Scientist: How does the starting design, an 81-residue minibinder, sit on its target, an outer membrane protein from Acidobacteriota?

Target: MHRTLICSFLMVGGLAMAQDASKAKDRSTAQTAGETNRMENMASDKTFVMNAAMGGMAEVEMGKLAEQKASDDRVKQFGQKMVNDHSKANEDLKSVASAQKIDMPASLDSKHQATIDRLNKLSGTAFDHAYVREMVKDHNEDVKEFQKEAQNGQDSAVRAFASKTLPTLQEHQRMILDISKSTSKGTSTSADRSKQ

Starting binder: MWENETTIAFKLIAFIEFALDDELSPREREAAKRRFLRAIERYRGSFSPENRRFLRRIVRLVRRGEIERAYRELRRRFRID

Modelled complex:
């Protein structure tokens, strides 16, 4: 159950009958709009928590795959970091969600599971490239969404979680972008040698 | 990114939870119900045909006042505890 407090708007009355009807409409519209905006903001906090939980679980599972299957040592080490850092963030998020009575997903959705299944079918450099591509995409999106929540979140505990976790996600983003450049350059170099 | 089927479903679940929240006024719960229905229509194109069929069934449940059943089916479909 969510404990929600909705503040009512107060409006100053008009003088004329037409003004009174317009003010009554404006007050009702403003009150409804204020209630709707608050509900949207609270829904935004809840959906942030749910999405962060889903993404965090997926990144731990994909990190485990990279630990096991990556052929590039930097990709393997990045996978280890994903397991460690996102497991810690997931525990922090679980505590915040429990305290705020926000429900969390019980398991991965079908799209994340399909991504994990696809990665698990790959090996060697094919795995490395696919994993790095997923991690670039995921962290670009995560940094954006965590920045938005850290700046605009209504629930102070959810906002604090986003603020605390954001620097870690930004570090991950920088690391995976650097790995992406190295992986692409290595592939390009191999193709050039084959032409000699 | 965070506007795929799953992320939109979480938004739907948040609104329907407000429609069931006993701590909200009847007016607020009705507003949440309207937001829920509007969100389904707004994001209809983001769902697979199968999920669109499912959501049409959910809309019928909500319009009949079977909101708690609609909520449980949404949670099961999108794997929320």
């Amino acid at each position: 159950m969510h404990r929600t407090l909705i503040c009512s708007f107060l409006m100053v009355g008009g003088l004329a009958m037409a003004q009174d009807a317009s003010k009554a409409k404006d007050r009702s519209t403003a009150q409804t709009a204020g209630e709707t905006n608050r509900m949207e903001n609270m829904a935004s906090d809840k959906t942030f928590v749910m999405n962060a939980a889903m993404g965090g679980m997926a990144e731990v599972e994909m990190g485990k795959l990279a630990e096991q299957k990556a052929s590039d040592d930097r990709v393997k080490q990045f996978g280890q970091k994903m397991v460690n850092d996102h497991s810690k963030a997931n525990e922090d998020l679980k505590s915040v969600a429990s305290a705020q009575k926000i429900d969390m997903p019980a398991s991965l959705d079908s799209k994340h599971q399909a991504t994990i299944d696809r990665l698990n079918k790959l090996s060697g450099t094919a795995f490395d490239h696919a994993y790095v591509r997923e991690m670039v995409k995921d962290h670009n999106e995560d940094v954006k969404e965590f920045q938005k929540e850290a700046q605009n979140g209504q629930d102070s505990a959810v906002r604090a979680f986003a603020s605390k976790t954001l620097p870690t996600l930004q570090e991950h983003q920088r690391m995976i972008l650097d790995i992406s450049k190295s992986t692409s350059k290595g592939t390009s170099t191999s193709a050039d040698r084959s032409k000699q | 990114m965070w506007e795929n089927e799953t992320t939109i479903a979480f938004k739907l679940i948040a609104f329907i939870e407000f429609a069931l929240d006993d701590e909200l006024s009847p007016r607020e719960r009705e507003a949440a119900k309207r937001r829920f229905l509007r969100a389904i229509e707004r994001y209809r194109g983001s769902f697979s045909p199968e999920n669109r069929r499912f959501l049409r069934r959910i809309v019928r449940l909500v319009r009949r006042g079977e909101i708690e059943r609609a909520y449980r089916e949404l949670r099961r479909r999108f794997r929320i505890d």

Colleague: Its first helix lies along a target helix, with binder Phe10, Ala14, Phe15 and Phe18 covering a stretch from Met39 to Met54. From its second helix, Arg27 and Arg35 form salt bridges with the target's Glu35 and Glu40. Its tail meets a target loop around Ala106. All structures and outcomes here are model predictions, plausible but untested by experiment.

Scientist: What happens with Phe10 to Val and Ala31 to Arg in the binder?

Colleague: That mutant ranks lower. Phe10 touches the target's Thr47, Met50, Asn51, Met54 and Pro105, whereas the smaller valine reaches only Lys46 and Met50, and the pose shifts. Arg31 gains a salt bridge to target Glu35, but the pair is still dropped.

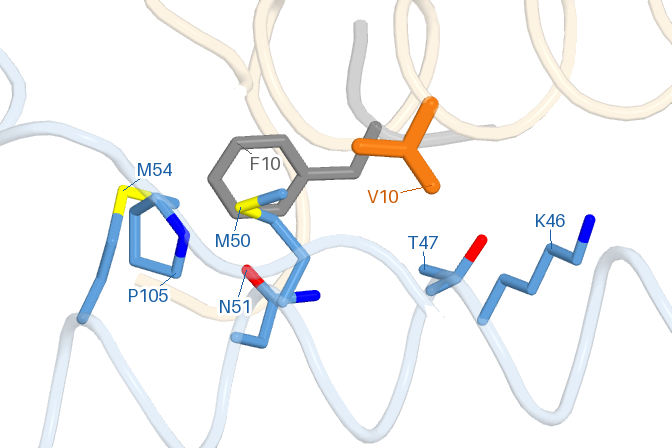
Phe10 to Val near target Met50, Met54 and Pro105, with the old side chain gray, the new one orange and target residues blue. Each close-up shows one of several predicted models, with close polar atoms joined by dashes; a bond that most other predictions lack is treated as absent in the text.

Scientist: And Phe10 to Lys with Arg79 to Glu?

Colleague: Predicted binding is far weaker, and the model finds no reliable placement. Lysine would bring a charge into the largely nonpolar patch around target Met50, a plausible cause, though the charge reversal in the binder's tail could contribute.

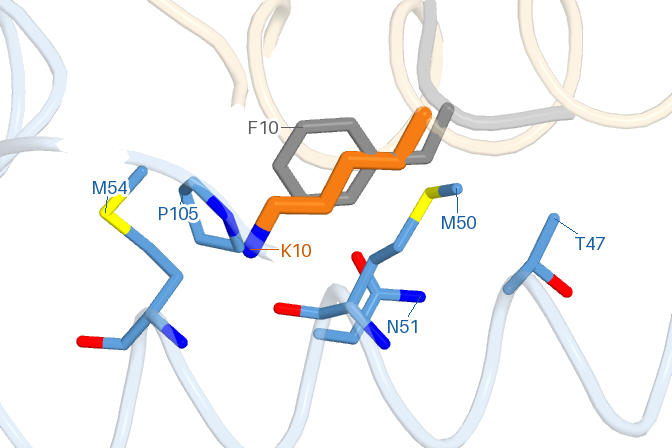
Phe10 to Lys, laid onto the parent's pose, beside target Met50, Met54 and Pro105.

Scientist: What about Glu17 to Asp and Arg35 to Lys?

Colleague: The ranking is essentially unchanged, so the parent stays. Asp17 keeps the salt bridge to target Lys46, and Lys35 keeps the one to Glu40. These pairings seem to tolerate a different side chain of the same charge.

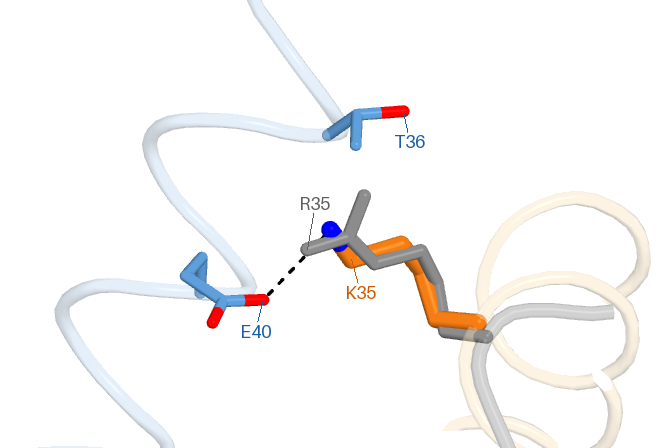
Arg35 to Lys beside target Thr36 and Glu40.

Scientist: Suppose we combine Lys11 to Tyr, Arg79 to Lys and Asp81 to Ala.

Colleague: This mutant ranks far higher and becomes the parent. In the first helix, Lys11 only grazes target Thr47, while tyrosine rests on Ala43 and hydrogen-bonds to Glu40. In the tail, Lys79 preserves a backbone hydrogen bond to target Ala106, and residue 81 trades packing on Ala106 for a backbone hydrogen bond to Met104. Either region could supply the gain.

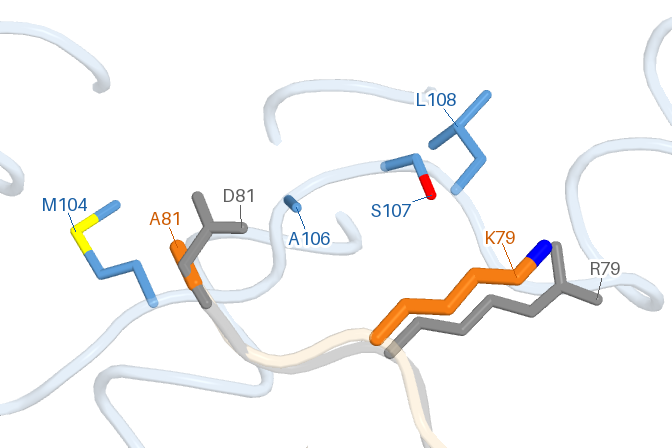
Arg79 to Lys and Asp81 to Ala beside target Met104, Ala106, Ser107 and Leu108.

Scientist: How does that parent take Phe15 to Arg, Arg35 to Thr and Arg75 to Asn?

Colleague: It is predicted to bind much more weakly. Arg15 loses the phenylalanine's contact with target Met39. The short, neutral Thr35 and Asn75 give up salt bridges to target Glu40 and Asp103. Nonpolar packing and charge pairing go together, so the blame can't be divided.

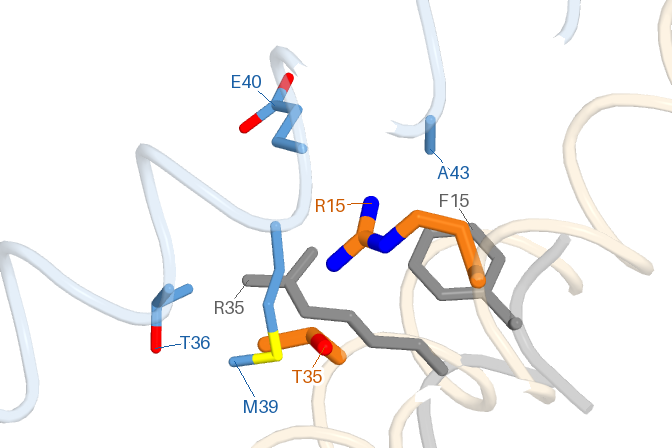
Phe15 to Arg and Arg35 to Thr near target Thr36, Met39, Glu40 and Ala43.

Scientist: What does Tyr11 to Trp do alone?

Colleague: It ranks lower. Tryptophan spreads over the target's Ala43, Ser44 and Thr47 but lacks tyrosine's hydrogen bond to Glu40. The pose shifts, and binder Phe10 comes off target Met54. The larger ring may gain its contacts at the expense of the surrounding fit.

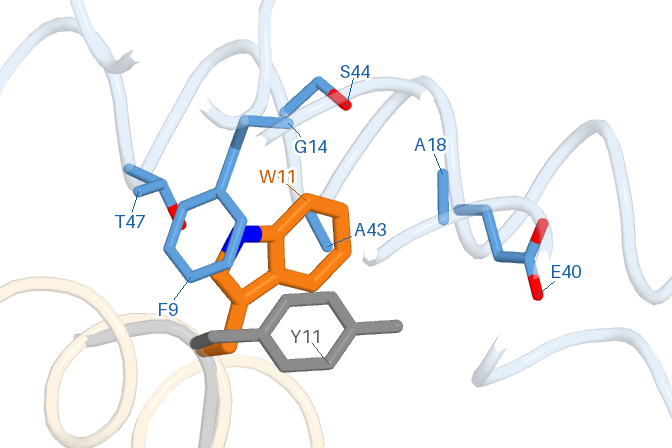
Tyr11 to Trp, with the old binder laid onto the new pose, near target Glu40, Ala43, Ser44 and Thr47.

Scientist: And Tyr11 to Ile, Arg27 to Phe and Arg35 to Ser together?

Colleague: The ranking falls steeply, and no dependable pose emerges. In the parent, Tyr11 and Arg35 both engage target Glu40, and Arg27 hydrogen-bonds to Thr32. The replacements probably can't sustain that polar network.

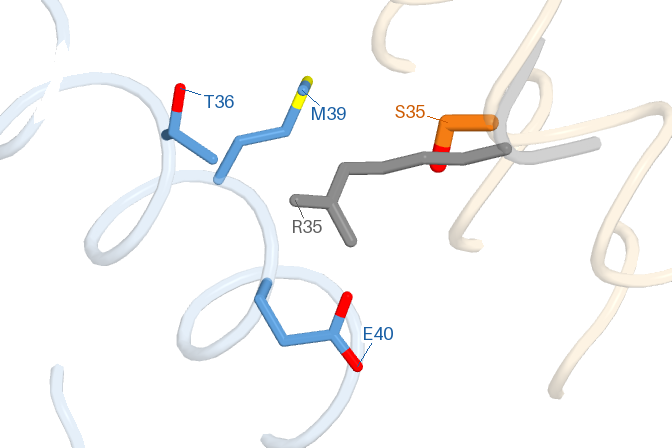
Arg35 to Ser, laid onto the parent's pose, near target Thr36, Met39 and Glu40.

Scientist: What about Thr6 to Tyr, near the start of the first helix?

Colleague: Much weaker binding is predicted. Threonine hydrogen-bonds to target Asp109, while tyrosine merely leans on Asp109 and Met54. The binder shifts, and its Phe10 loses target Thr47, Asn51 and Met54. I infer that the bulky ring crowds Phe10 out of its site.

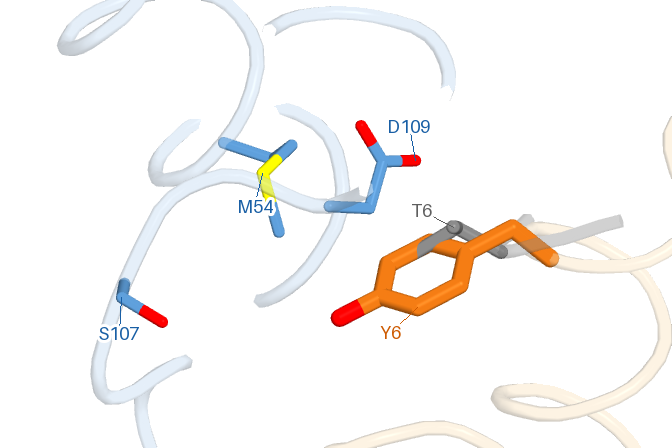
Thr6 to Tyr beside target Met54, Ser107 and Asp109.

Scientist: How does Phe18 to Leu fare?

Colleague: It is predicted to bind more tightly, and it is carried forward. Leucine keeps the target's Met42, Ala43 and Lys46, though it lets go of Met39. Binder Leu24 now touches Met39, and binder Glu28 forms a salt bridge with target Arg38. A smaller nonpolar side chain may let these neighbours settle against the target.

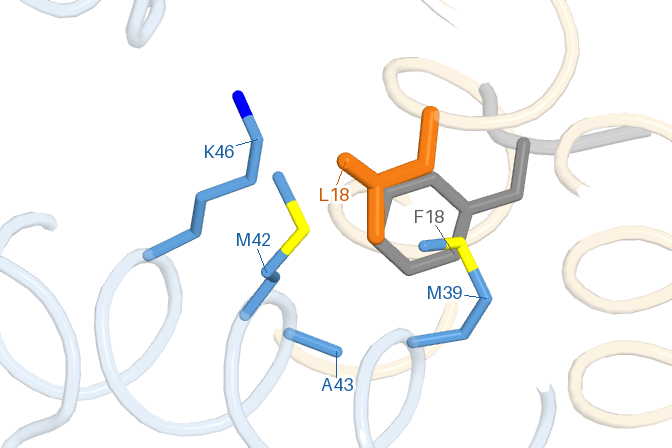
Phe18 to Leu among target Met39, Met42, Ala43 and Lys46.

Scientist: What if this parent gets Phe10 to Val by itself?

Colleague: That ranks far lower. Valine touches target Lys46, Thr47 and Met50, but loses Asn51, Met54 and Pro105. The pose moves, and binder Thr6 loses its hydrogen bond to target Asp109. The isolated substitution suggests that the ring's reach, from the target's helix to its loop, holds this end in place.

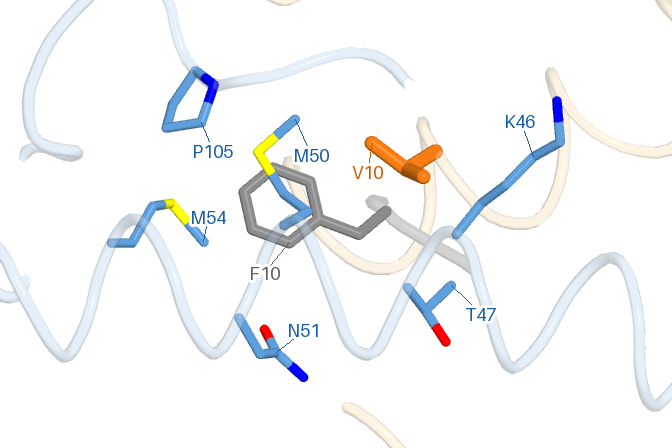
Phe10 to Val near target Lys46, Thr47, Met50, Asn51, Met54 and Pro105.

Scientist: And Ile13 to Asn?

Colleague: Predicted binding weakens. Ile13 only brushes target Met50, and asparagine has no lasting contact, so direct interactions explain little. Binder Ile80 does come away from target Asp103 and Pro105. Perhaps Ile13 supports the tail, or asparagine suits the helix poorly.

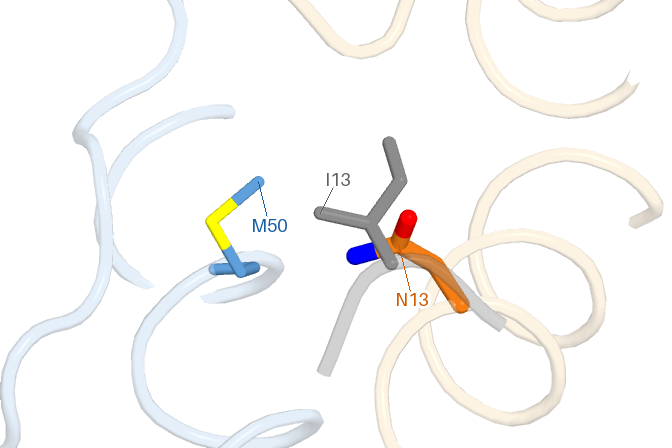
Ile13 to Asn near target Met50.

Scientist: What comes of Ala31 to Leu with Arg75 to Lys?

Colleague: The mutant ranks higher and takes over as parent. Alanine hardly reaches target Met39, whereas leucine packs against both Met39 and Glu35. Lys75, in the fourth helix, retains the salt bridge to target Asp103 and also packs against it. Better cover for the methionine is an appealing explanation, but neither substitution appears alone.

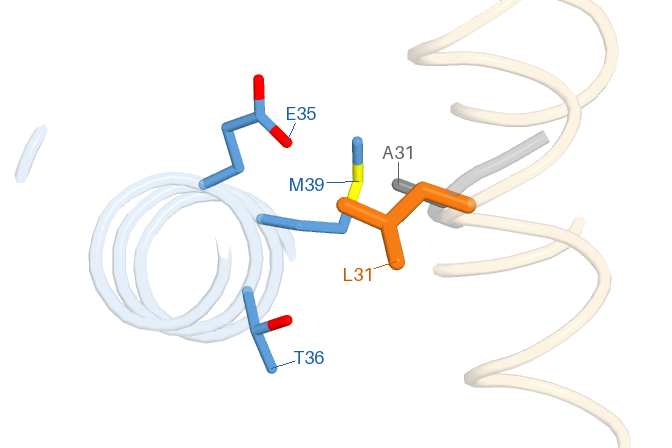
Ala31 to Leu beside target Glu35, Thr36 and Met39.

Scientist: How about Trp2 to Leu, Thr7 to Ser and Ile80 to Val?

Colleague: Predicted binding is about the same, and the parent is kept. Leu2 nearly loses target Thr47, Ser7 still hydrogen-bonds to Asn51, and Val80 holds Asp103 while releasing Met104 and Pro105. The packing lost near the binder's ends seems to matter little.

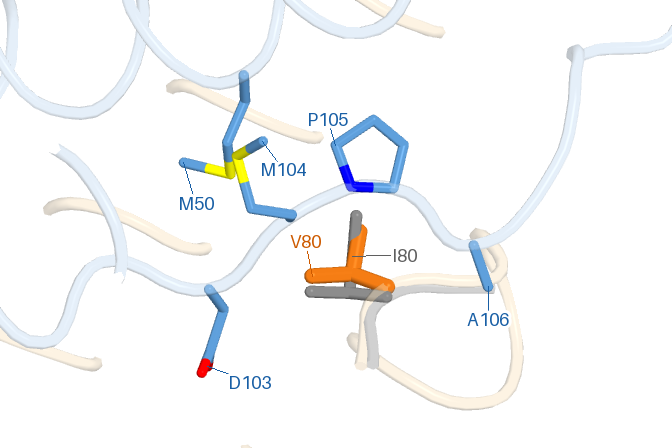
Ile80 to Val near target Asp103, Met104 and Pro105.

Scientist: And Asn4 to Asp, Leu18 to Arg and Glu28 to Pro?

Colleague: That ranks far below the parent, with no trustworthy docked arrangement. Arginine would put a positive charge beside the target's Met39, Met42 and Lys46. Proline removes the salt bridge to target Arg38 and could strain the second helix. Asn4 has only a glancing contact with target Lys111, making it a less likely cause.

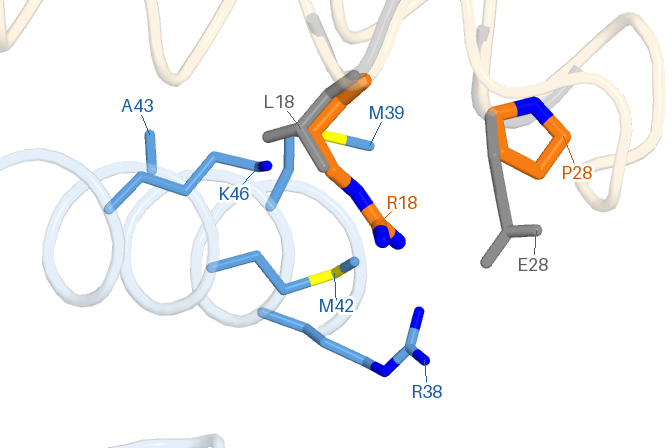
Leu18 to Arg and Glu28 to Pro, laid onto the parent's pose, near target Arg38, Met39, Met42 and Lys46.

Scientist: What about Phe10 to Glu with Ala32 to Asp?

Colleague: Binding is expected to be far weaker, and the model can't settle on a pose. Phe10 normally lies against target Met50 and Met54, and Ala32 against Met39. Burying a carboxylate against methionine costs it its water without offering a charged partner, so either substitution could be responsible.

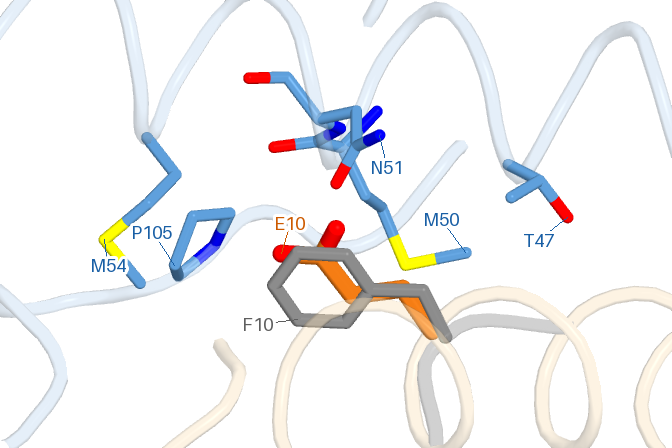
Phe10 to Glu, laid onto the parent's pose, near target Met50, Met54 and Pro105.

Scientist: What is the effect of Tyr11 to Phe?

Colleague: It ranks lower. Both rings sit on target Ala43, so the contacts don't explain the difference. The missing hydroxyl bonds to target Glu40 in an earlier parent, but not steadily in this one. A polar tip may still suit that neighbourhood.

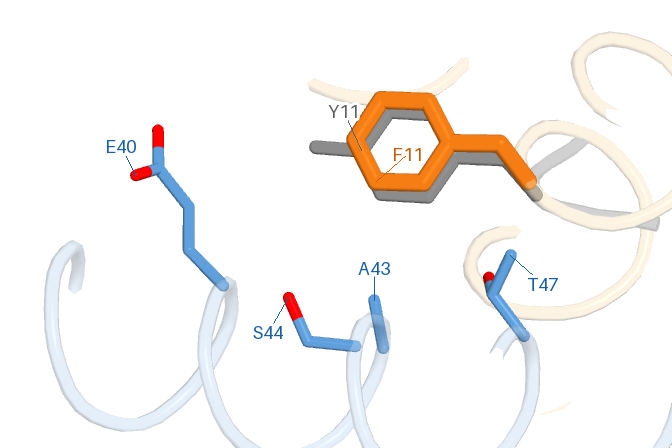
Tyr11 to Phe near target Glu40, Ala43, Ser44 and Thr47.

Scientist: Suppose we make Leu31 to Ile, Ala32 to Pro and Arg35 to Phe.

Colleague: The mutant is predicted to bind far more weakly. Ile31 and Pro32 still touch target Met39, but binder Phe15 and Leu18 lose it. Phe35 lies against target Thr36 and Glu40 without arginine's salt bridge. That lost pairing may contribute, as may a proline within the helix.

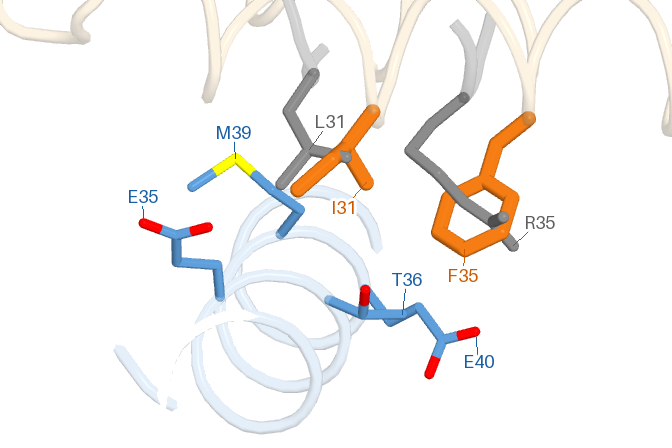
Leu31 to Ile and Arg35 to Phe beside target Glu35, Thr36, Met39 and Glu40.

Scientist: And the binder's Met1 to Glu and Asn51 to Asp?

Colleague: There is no appreciable change in rank, so neither is kept. Both positions, at the chain's start and in the third helix, lack steady target contacts before and after, which probably explains why the added charges are tolerated.

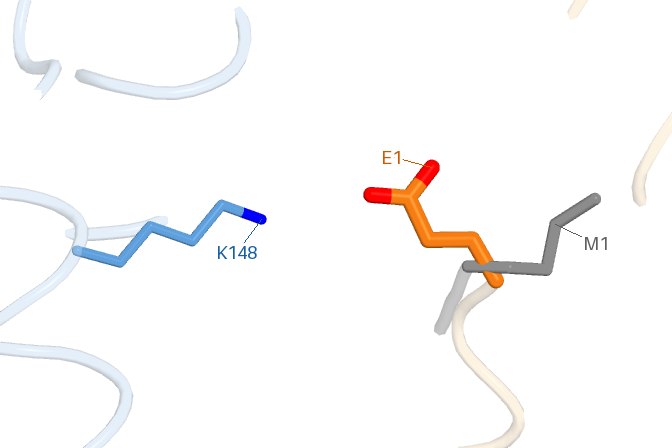
Met1 to Glu, shown with target Lys148.

Scientist: Which design is best overall?

Colleague: The one carrying Lys11 to Tyr, Phe18 to Leu, Ala31 to Leu, Arg75 to Lys, Arg79 to Lys and Asp81 to Ala. It ranks far above the start, and its interface is predicted with confidence.

Final binder: MWENETTIAFYLIAFIELALDDELSPRERELAKRRFLRAIERYRGSFSPENRRFLRRIVRLVRRGEIERAYRELKRRFKIA

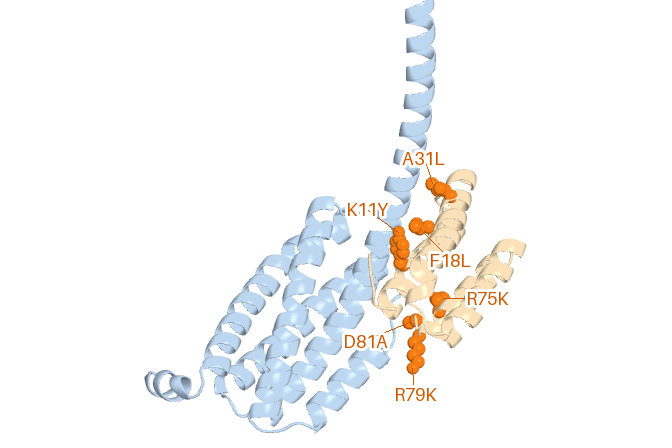
The whole final complex, with the target pale blue, the binder pale orange and side chains that differ from the start as orange spheres.

Scientist: So what does this target want from a binder?

Colleague: The predictions favor a nonpolar face along its methionine-rich helix. At binder position 10, that means a large ring spanning target Met50, Met54 and Pro105, with a small hydrogen-bonding residue nearby at position 6. Position 11 prefers tyrosine to phenylalanine or tryptophan, and position 18 prefers leucine to phenylalanine. Ile13 is worth keeping despite its slight contact. Binder Phe15, Leu31 and Ala32 cover target Met39, though their support comes only from combined substitutions.

Around that face, the favored designs pair charges: positive residues at binder positions 35 and 75 for target Glu40 and Asp103, and negative ones at 17 and 28 for Lys46 and Arg38. The tail adds backbone hydrogen bonds to target Met104 and Ala106. The predictions argue against shrinking Phe10 or putting a bulky ring at position 6. Less directly, they warn against charges in the nonpolar face, prolines in the second helix and removing the positive charge that faces target Glu40.